# Mutating a minibinder against the transposase RayT

The target was the REP element-mobilizing transposase RayT from Cytophagales.

Target sequence, possibly a single domain of the protein: MKYEFSIFIIYANRYKIRDHSGLYFVTFTIIGWLDLFVRRAYKDCIIDSLNYCVGGKGLQVHAYVIMTNHLHLIVSAAAGHNLVSTVRDFKKFTSKALLWLINEIPEARREWMLNNFNNEANRTKRGAEYILWKEGYHAR

Starting binder sequence: MSEEEEFFIVGFQPKEPKEENIEKSKELVSLLFEMAGFEVESIEVKVDGDSFKLFVRAKDKEGRERYFPVRALR

In silico complex, binder last:
């Protein structure tokens, strides 16, 4: 199978996006390894966000998995789009959407989770009130 | 159905049911399952209109047989 070698090579290359037209393996992890995604509502938020980026931001999703505290994507950018900016927009969009959900649905973990994300924001001094995603992503 | 009972979700963007697309999707989905700690045993394909669905049979870390419908994004 011609394609399997390309995937393993991509998997081995962390922290870099080397080809805007090729396949990349990307991992996003919740700060503190919090199991945010144990509840379906947060998984659905990720799926809706993927649909939005596919429909309007030039994201091509070849496969994805949503785990309890992280997700893996195998993605590429459509012609005329840049994968780095597409991934950045996905992280930005999902951060806002997930924080909104934490405040809107019945959530026993709300205060605990928000405190963790606020502490991370304070630690990094990046000006945001909350940081939900671990810094960066692993392109493979 | 309980929101907390789903362990994880796997999927892909809809594609035409061509042999090339099907084979590539099976390969990538299998890779993600293996990275999630599953041993993939088989993947069934069902053509669905102008797209397709995958159905994965795999063993978890405890050796238990599991079955996962892999849904296309909407």
């Amino acid at each position: 199978m011609k394609y399997e070698f390309s995937i393993f090579i991509i998997y081995a290359n962390r922290y870099k996006i080397r080809d805007h037209s090729g396949l990349y393996f990307v991992t996003f992890t919740i700060i503190g390894w919090l199991d945010l995604f144990v509840r379906r509502a947060y998984k659905d938020c990720i799926i809706d966000s993927l649909n939005y980026c596919v429909g309007g931001k030039g994201l091509q999703v070849h496969a994805y998995v949503i785990m309890t505290n992280h997700l893996h994507l195998i993605v590429s950018a459509a012609a005329g789009h840049n994968l780095v900016s597409t991934v950045r927009d996905f992280k930005k969009f999902t951060s806002k959407a997930l924080l909104w959900l934490i405040n809107e649905i019945p959530e026993a973990r709300r205060e605990w989770m928000l405190n963790n994300f606020n502490n991370e924001a304070n630690r990094t001094k990046r000006g945001a009130e909350y940081i939900l995603w671990k810094e960066g992503y692993h392109a493979r | 159905m309980s929101e907390e009972e789903e362990f994880f979700i796997v999927g892909f963007q809809p594609k035409e049911p061509k042999e090339e697309n099907i084979e590539k999707s099976k390969e990538l989905v299998s890779l993600l399952f293996e990275m999630a700690g599953f041993e993939v045993e088989s993947i069934e394909v069902k053509v669905d209109g102008d797209s397709f669905k995958l159905f994965v049979r795999a063993k978890d870390k405890e050796g238990r047989e599991r079955y996962f419908p892999v849904r296309a994004l909407r």

All structures here were computed rather than measured, so every effect on binding is a prediction too.

## The binder's first strand and helix

The first mutant combined I9->N, F12->Y and L32->P. The binder's strand residue I9 lay against target R40, K43, I47 and Y64, its loop residue F12 skimmed target V61 to Y64, and its helix residue L32 covered target A63, Y64, V65 and I74. Predicted binding deteriorated, so the starting sequence remained the working design, the base for further mutations.

N9 kept a backbone hydrogen bond to target I66 but otherwise met only K43, while P32 met only target V65. Lost hydrophobic contact and a proline straining the helix were both plausible causes.

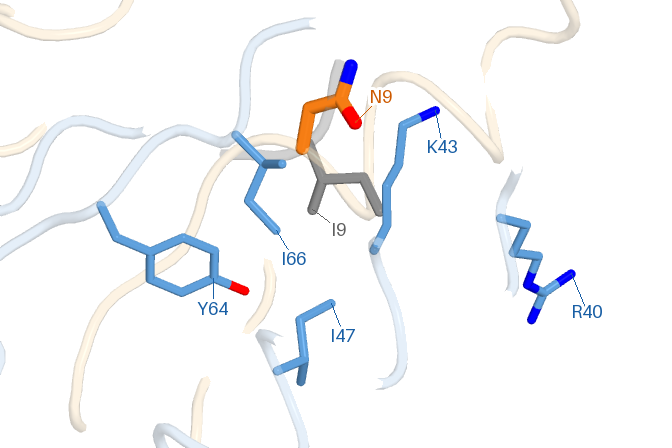
I9->N beside target R40, K43, I47, Y64 and I66, with the old side chain gray, the new one orange and target residues blue. Only one of the repeated predictions is pictured each time, with dashes for its possible hydrogen bonds; the text counts only contacts that most of the models share.

Next came F7->P, L28->N and K61->E. In the binder's loops, F7 grazed target K43, I66 and T68, and K61 had no lasting contact. On its helix, L28 touched target H62 and I74. Introducing these mutations increased predicted affinity, and all three entered the working design.

N28 retained only target I74, P7 stayed peripheral and E61 remained off the interface. Proline may have steadied the loop, but the contacts did not explain the gain.

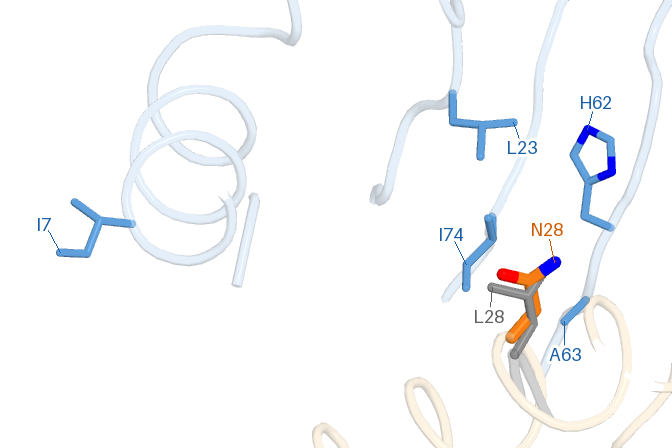
L28->N near target L23, H62, A63 and I74.

Q13->R, N28->L and L73->I were tried together. The binder's loop residue Q13 touched target V54 and hydrogen-bonded to the V61 backbone. N28 met target I74, and L73, in the binder's tail, nestled against target L50, N51, V61 and Y64. With these changes, the modeled association seemed to deteriorate sharply.

R13 bonded to the backbone of target H62 instead, binder K15 lost its bond to that histidine, and I73 kept only target V61 and Y64. The rearranged hydrogen bonds may have cost the most, though no mutation was isolated.

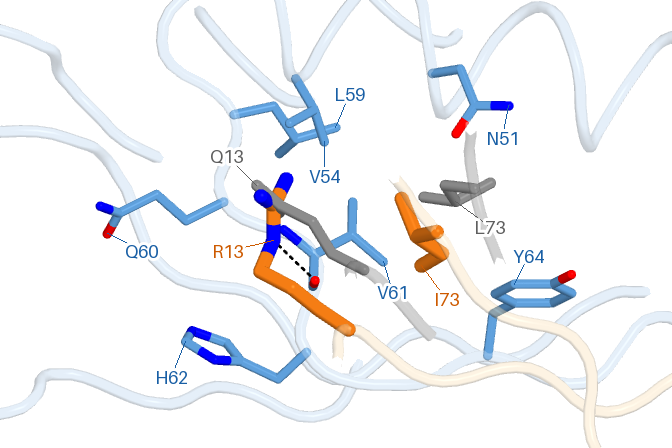
L73->I and Q13->R among target N51, V54, V61, H62 and Y64.

## The N-terminal loop and the end of the helix

Another mutant carried E4->D, E6->M and A36->S. Binder E4 brushed target V38, E6 made a backbone hydrogen bond to target K43, and A36, on the helix, sat against target M67. The predictions suggested that this set probably impaired binding severely.

Neither D4 nor M6 held a stable contact, and S36 traded target M67 for glancing contact with V65 and H72. A polar hydroxyl may have suited that greasy spot poorly, compounding the loss of the loop's bond.

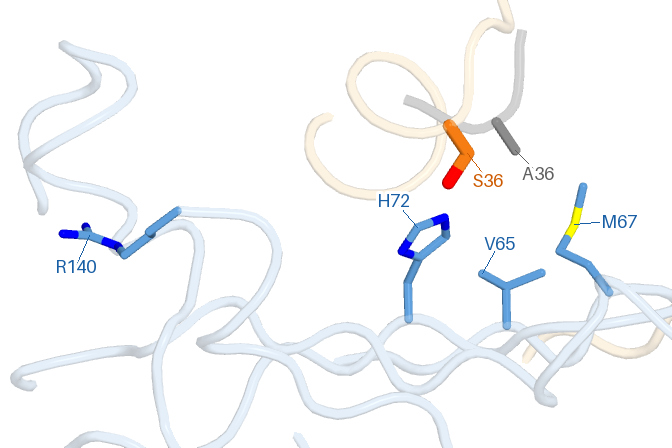
A36->S beside target V65, M67, H72 and R140.

M35->R changed a helix methionine that rested against target F25 and R140, with a backbone hydrogen bond to the latter. Computed binding deteriorated after the swap. R35 still touched both residues, but it brought a positive charge close to target R140, making repulsion a likely reason.

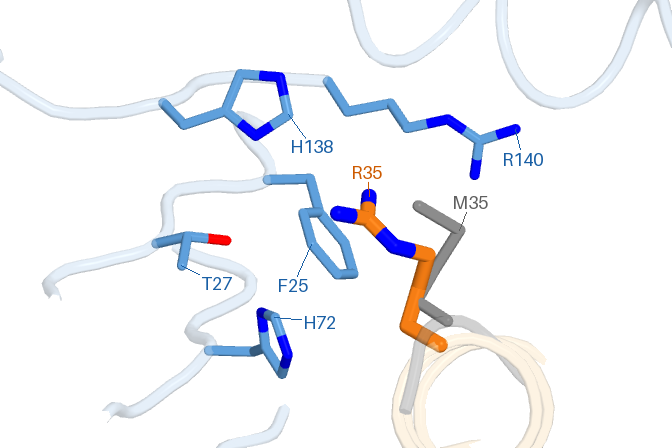
M35->R near target F25, H72 and R140.

F8->V, L31->A and R71->L followed. The binder's loop residue F8 leaned on target M67, its helix residue L31 met target I74, and its R71 lay near the similarly charged target R40. Introducing the trio decreased expected affinity.

V8 still reached target M67, A31 shifted to target F25, and L71 had no persistent partner. Shrinking two hydrophobic side chains may have outweighed any relief from repulsion.

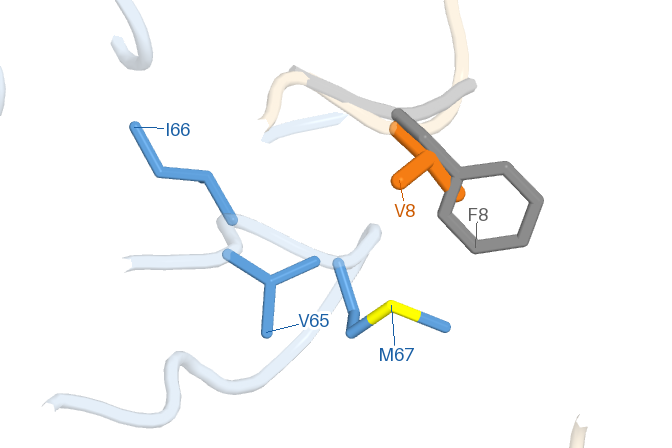
F8->V alongside target V65, I66 and M67.

E4->M, E6->R and R71->I replaced charged residues in the binder's loops. E4 had grazed target V38, E6 had bonded through the backbone to target K43, and R71 had neighbored target R40. With these mutations, the predicted association seemed to weaken.

M4 and R6 preserved the old contacts, and I71 just reached target Y64. Perhaps the loop's negative charge had been useful near the target's positive R40 and K43.

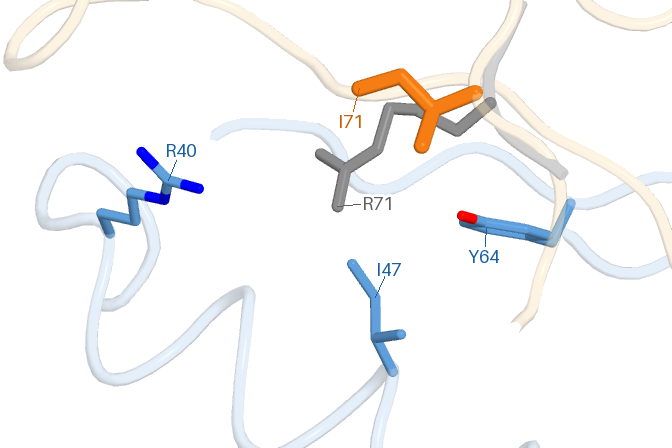
R71->I near target R40, I47 and Y64.

The next combination was E5->T, V10->A and L32->V. Binder E5 had no regular partner, V10 on the strand touched target V65, and L32 spanned target F25, A63, Y64, V65 and I74. These mutations probably made little difference to predicted binding, and they were not kept.

T5 brushed target V38, A10 still met target V65, and V32 held target A63 and I74, while binder N28 picked up target H62. Smaller nonpolar side chains apparently sufficed in this combination.

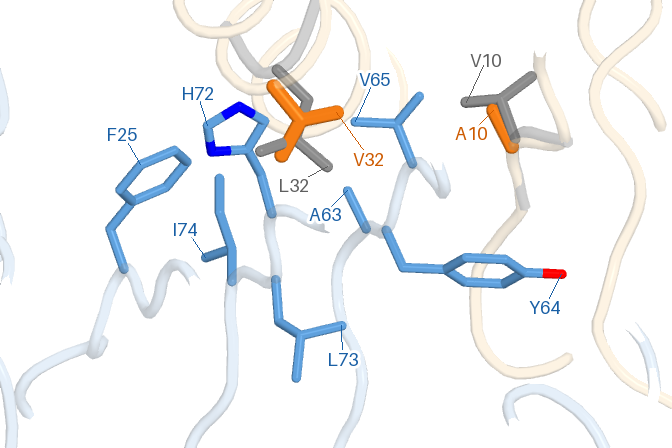
L32->V and V10->A facing target F25, A63, Y64, V65 and I74.

E4->A, E6->A and F8->M all fell in the binder's N-terminal loop, where the old residues respectively skimmed target V38, bonded to target K43 and rested on target M67. Modeled binding deteriorated.

M8 reached both target V65 and M67 and A4 grazed target R40, but A6 lost the hydrogen bond. That loss, or the removal of negative charge, could have been responsible.

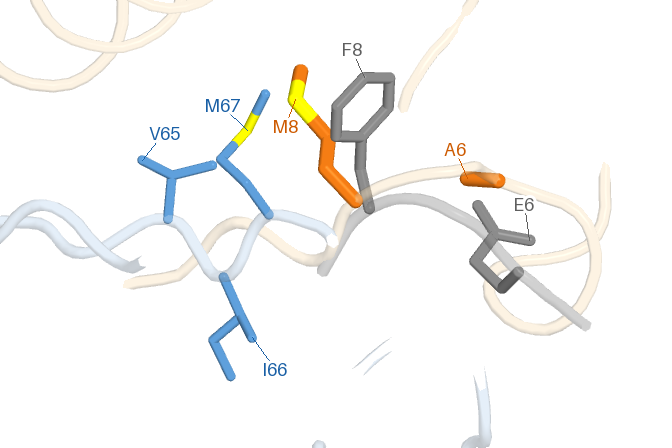
F8->M and E6->A with target V65, I66 and M67.

## The strand and its surroundings

I9->A shortened the binder's strand residue lying against target R40, K43 and I47. Introducing it decreased predicted affinity.

A9 kept the backbone bond to target I66 and touched that residue, but the isoleucine's other contacts vanished. A methyl group was probably too small to cover target I47 and the nonpolar stems of R40 and K43. A new salt bridge from binder R71 to target D44 did not make up the difference.

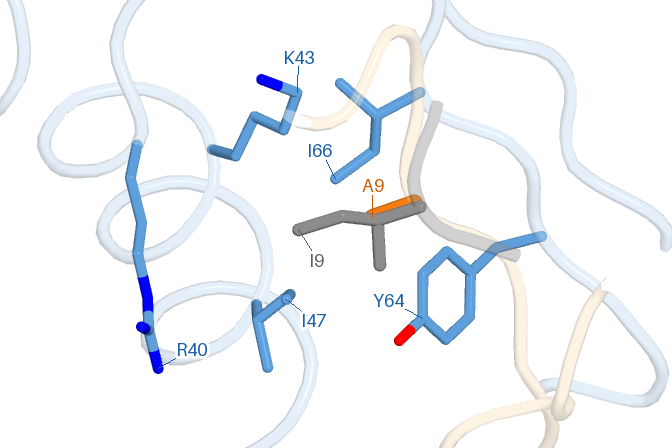
I9->A among target R40, K43, I47, Y64 and I66.

G11->D, N28->V and R74->L came next. Binder G11 paired its backbone with target Y64, N28 touched target I74, and the terminal R74 made a backbone hydrogen bond to target N51. With this set, the computed association seemed to deteriorate drastically.

The binder could not be placed reliably, so its new contacts were unknown. One possibility was that aspartate crowded the strand pairing where glycine had needed no room.

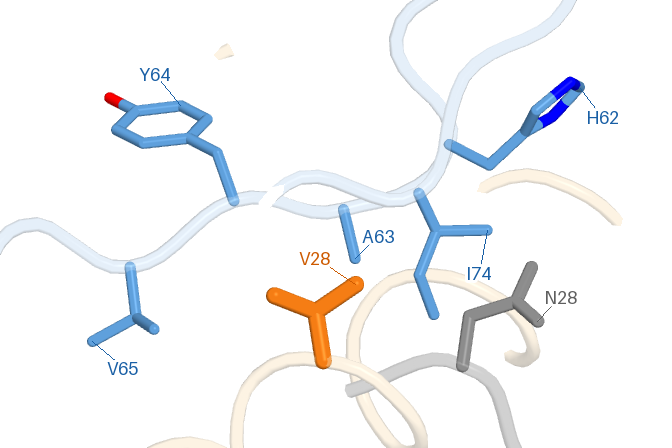
N28->V laid onto the working design's pose, near target H62, A63, Y64, V65 and I74.

E3->Q, E4->Q and V29->Y altered binder residues that lightly touched target R40, V38 and A63, respectively. In the models, they probably impaired binding a great deal.

Both new glutamines lacked stable contacts, while Y29 pressed on target A63. Binder Q13 lost its backbone pairing and packing with target V61, and K15 lost its bond to target H62. The bulky tyrosine on the helix may have wedged that loop away, although lost charge could also have mattered.

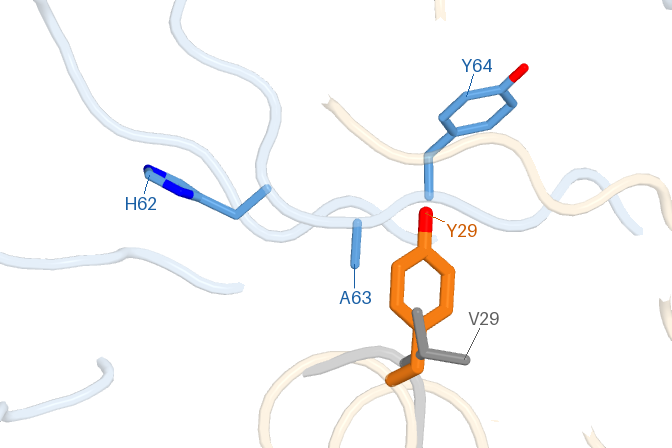
V29->Y beside target H62, A63 and Y64.

P7->L replaced the binder's loop proline, which skirted target K43, I66, M67 and T68. Predicted binding deteriorated afterward. L7 kept those faint contacts and added another with target V38, suggesting that proline's value lay in shaping the backbone.

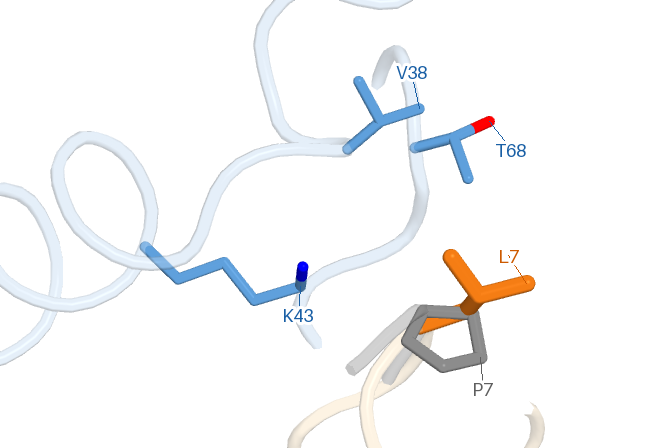
P7->L near target V38, K43 and T68.

F12->M changed the binder residue just past the strand, whose ring only skimmed target V61 to Y64. Introducing methionine increased predicted affinity, and it joined the working design.

M12 touched the same stretch just as lightly. Nearby, binder Q13 gained contact with target Q60, while V10 lost contact with target V65. A flexible side chain may have let the loop settle, but its own contacts offered no explanation.

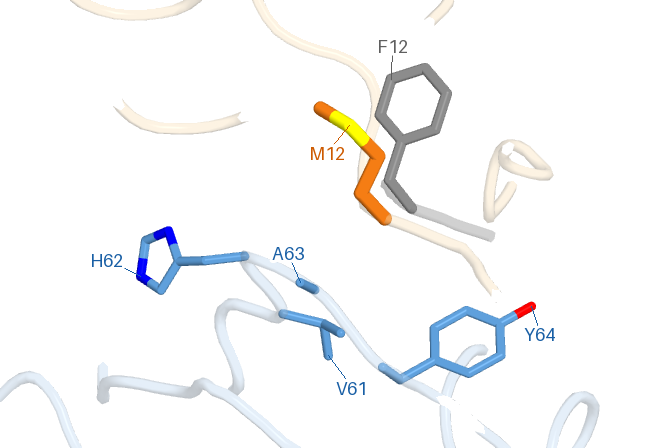
F12->M along target V61, H62, A63 and Y64.

## The C-terminal tail and the helix face

P7->I, E61->V and L73->I were then combined. Binder P7 skirted the target around K43 and T68, E61 lay off the interface, and L73 sat against target L50, V61 and Y64. With these mutations, the modeled association seemed to deteriorate.

I7 grazed target K43 and T68, the new valine found no partner, and I73 exchanged target L50 for N51. Either losing proline or fitting a differently branched side chain into the tail's hydrophobic site could have hurt.

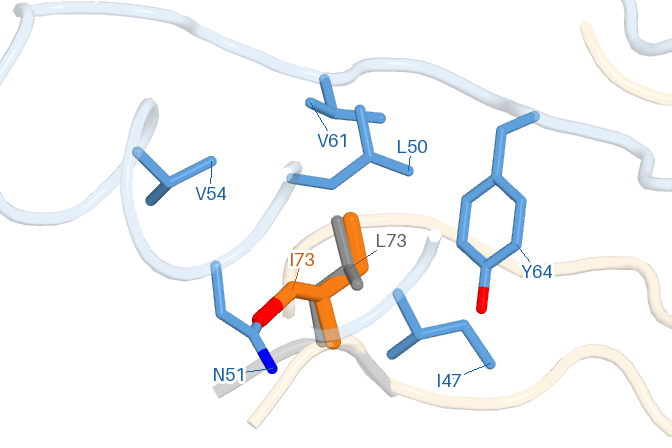
L73->I among target L50, N51, V61 and Y64.

N28->T swapped the binder's helix residue beside target I74. It probably impaired binding, according to the prediction. T28 kept that contact, so the contacts left the decline unexplained. Threonine branches close to the backbone, which may have fitted this helical position poorly.

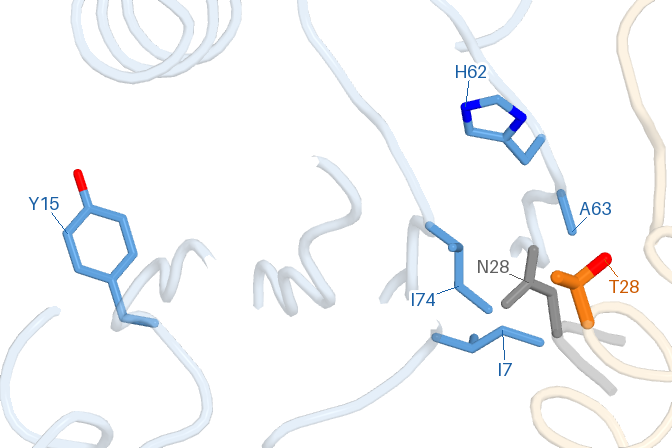
N28->T near target H62, A63 and I74.

Another mutant joined M12->F, Q13->E and L31->A. Binder M12 skimmed target V61 to Y64, Q13 engaged target V54, Q60 and V61, and L31 now touched the target's F8. Computed binding deteriorated steeply.

F12 remained peripheral, E13 kept the bonds to target V61 but lost Q60, and A31 merely brushed target Y15. Binder R74 also lost its bond to target N51. Undoing the methionine probably contributed, perhaps alongside a charge placed beside nonpolar residues and a thinner helix contact.

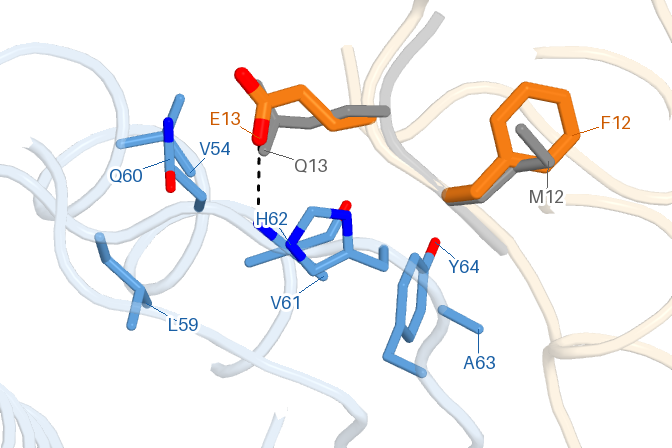
Q13->E and M12->F beside target V54, Q60, V61, H62 and Y64.

M35->R was also tried in the working design containing M12, where binder M35 lay against target F25 and H72. Introducing it left predicted affinity about unchanged, and it was not adopted.

R35 kept target F25, which binder L31 also reached. This time the arginine showed no close approach to target R140, which may explain why it was tolerated.

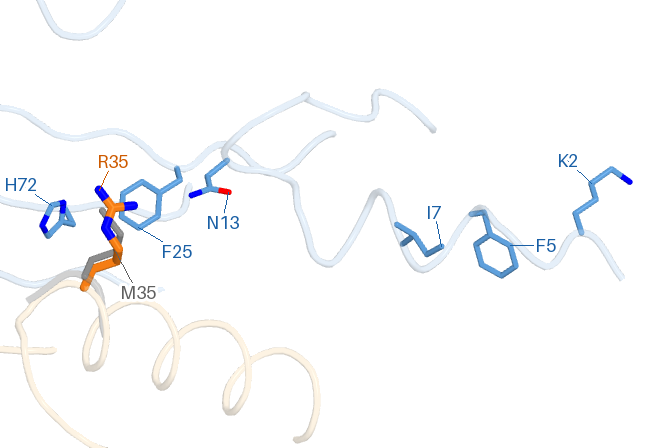
M35->R near target F5, N13, F25 and H72.

## What RayT wants from a binder

The best design carried F7->P, F12->M, L28->N and K61->E. Its interface was confidently modeled, and it was predicted to bind far better than the starting binder.

Final binder sequence: MSEEEEPFIVGMQPKEPKEENIEKSKENVSLLFEMAGFEVESIEVKVDGDSFKLFVRAKDEEGRERYFPVRALR

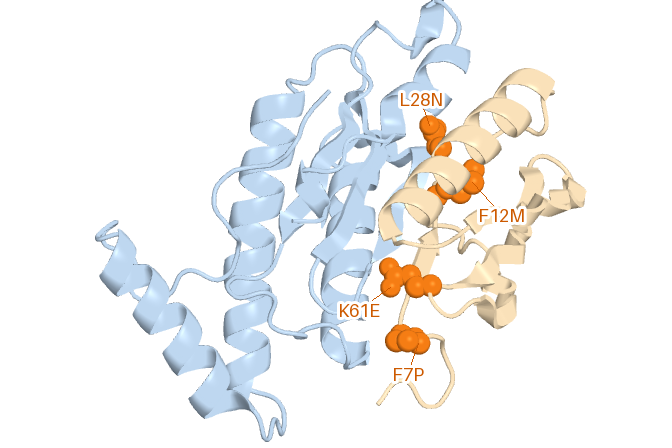
The whole final complex, with the target pale blue, the binder pale orange and side chains that differ from the start as orange spheres.

The predictions favored backbone pairing from binder I9, G11 and Q13 to target I66, Y64 and V61, respectively. Binder position 9 needed a substantial hydrophobic side chain. Glycine at 11 and glutamine at 13 looked safest, since mutants with charges there fared very poorly, though always alongside other changes.

Around that strand, the models favored nonpolar binder residues: F8 and A36 against target M67, L31 and L32 on the helix face, and L73 against target L50, V61 and Y64. That evidence came from combined mutations, one set of which tolerated alanine at binder position 10 and valine at 32. Single mutations supported proline over leucine at 7, methionine over phenylalanine at 12, and asparagine over threonine at 28.

The predictions argued against arginine at binder position 35 when it lay near target R140. More tentatively, they discouraged proline at 32, a bulky ring at 29, and stripping the glutamates from the binder's N-terminal loop.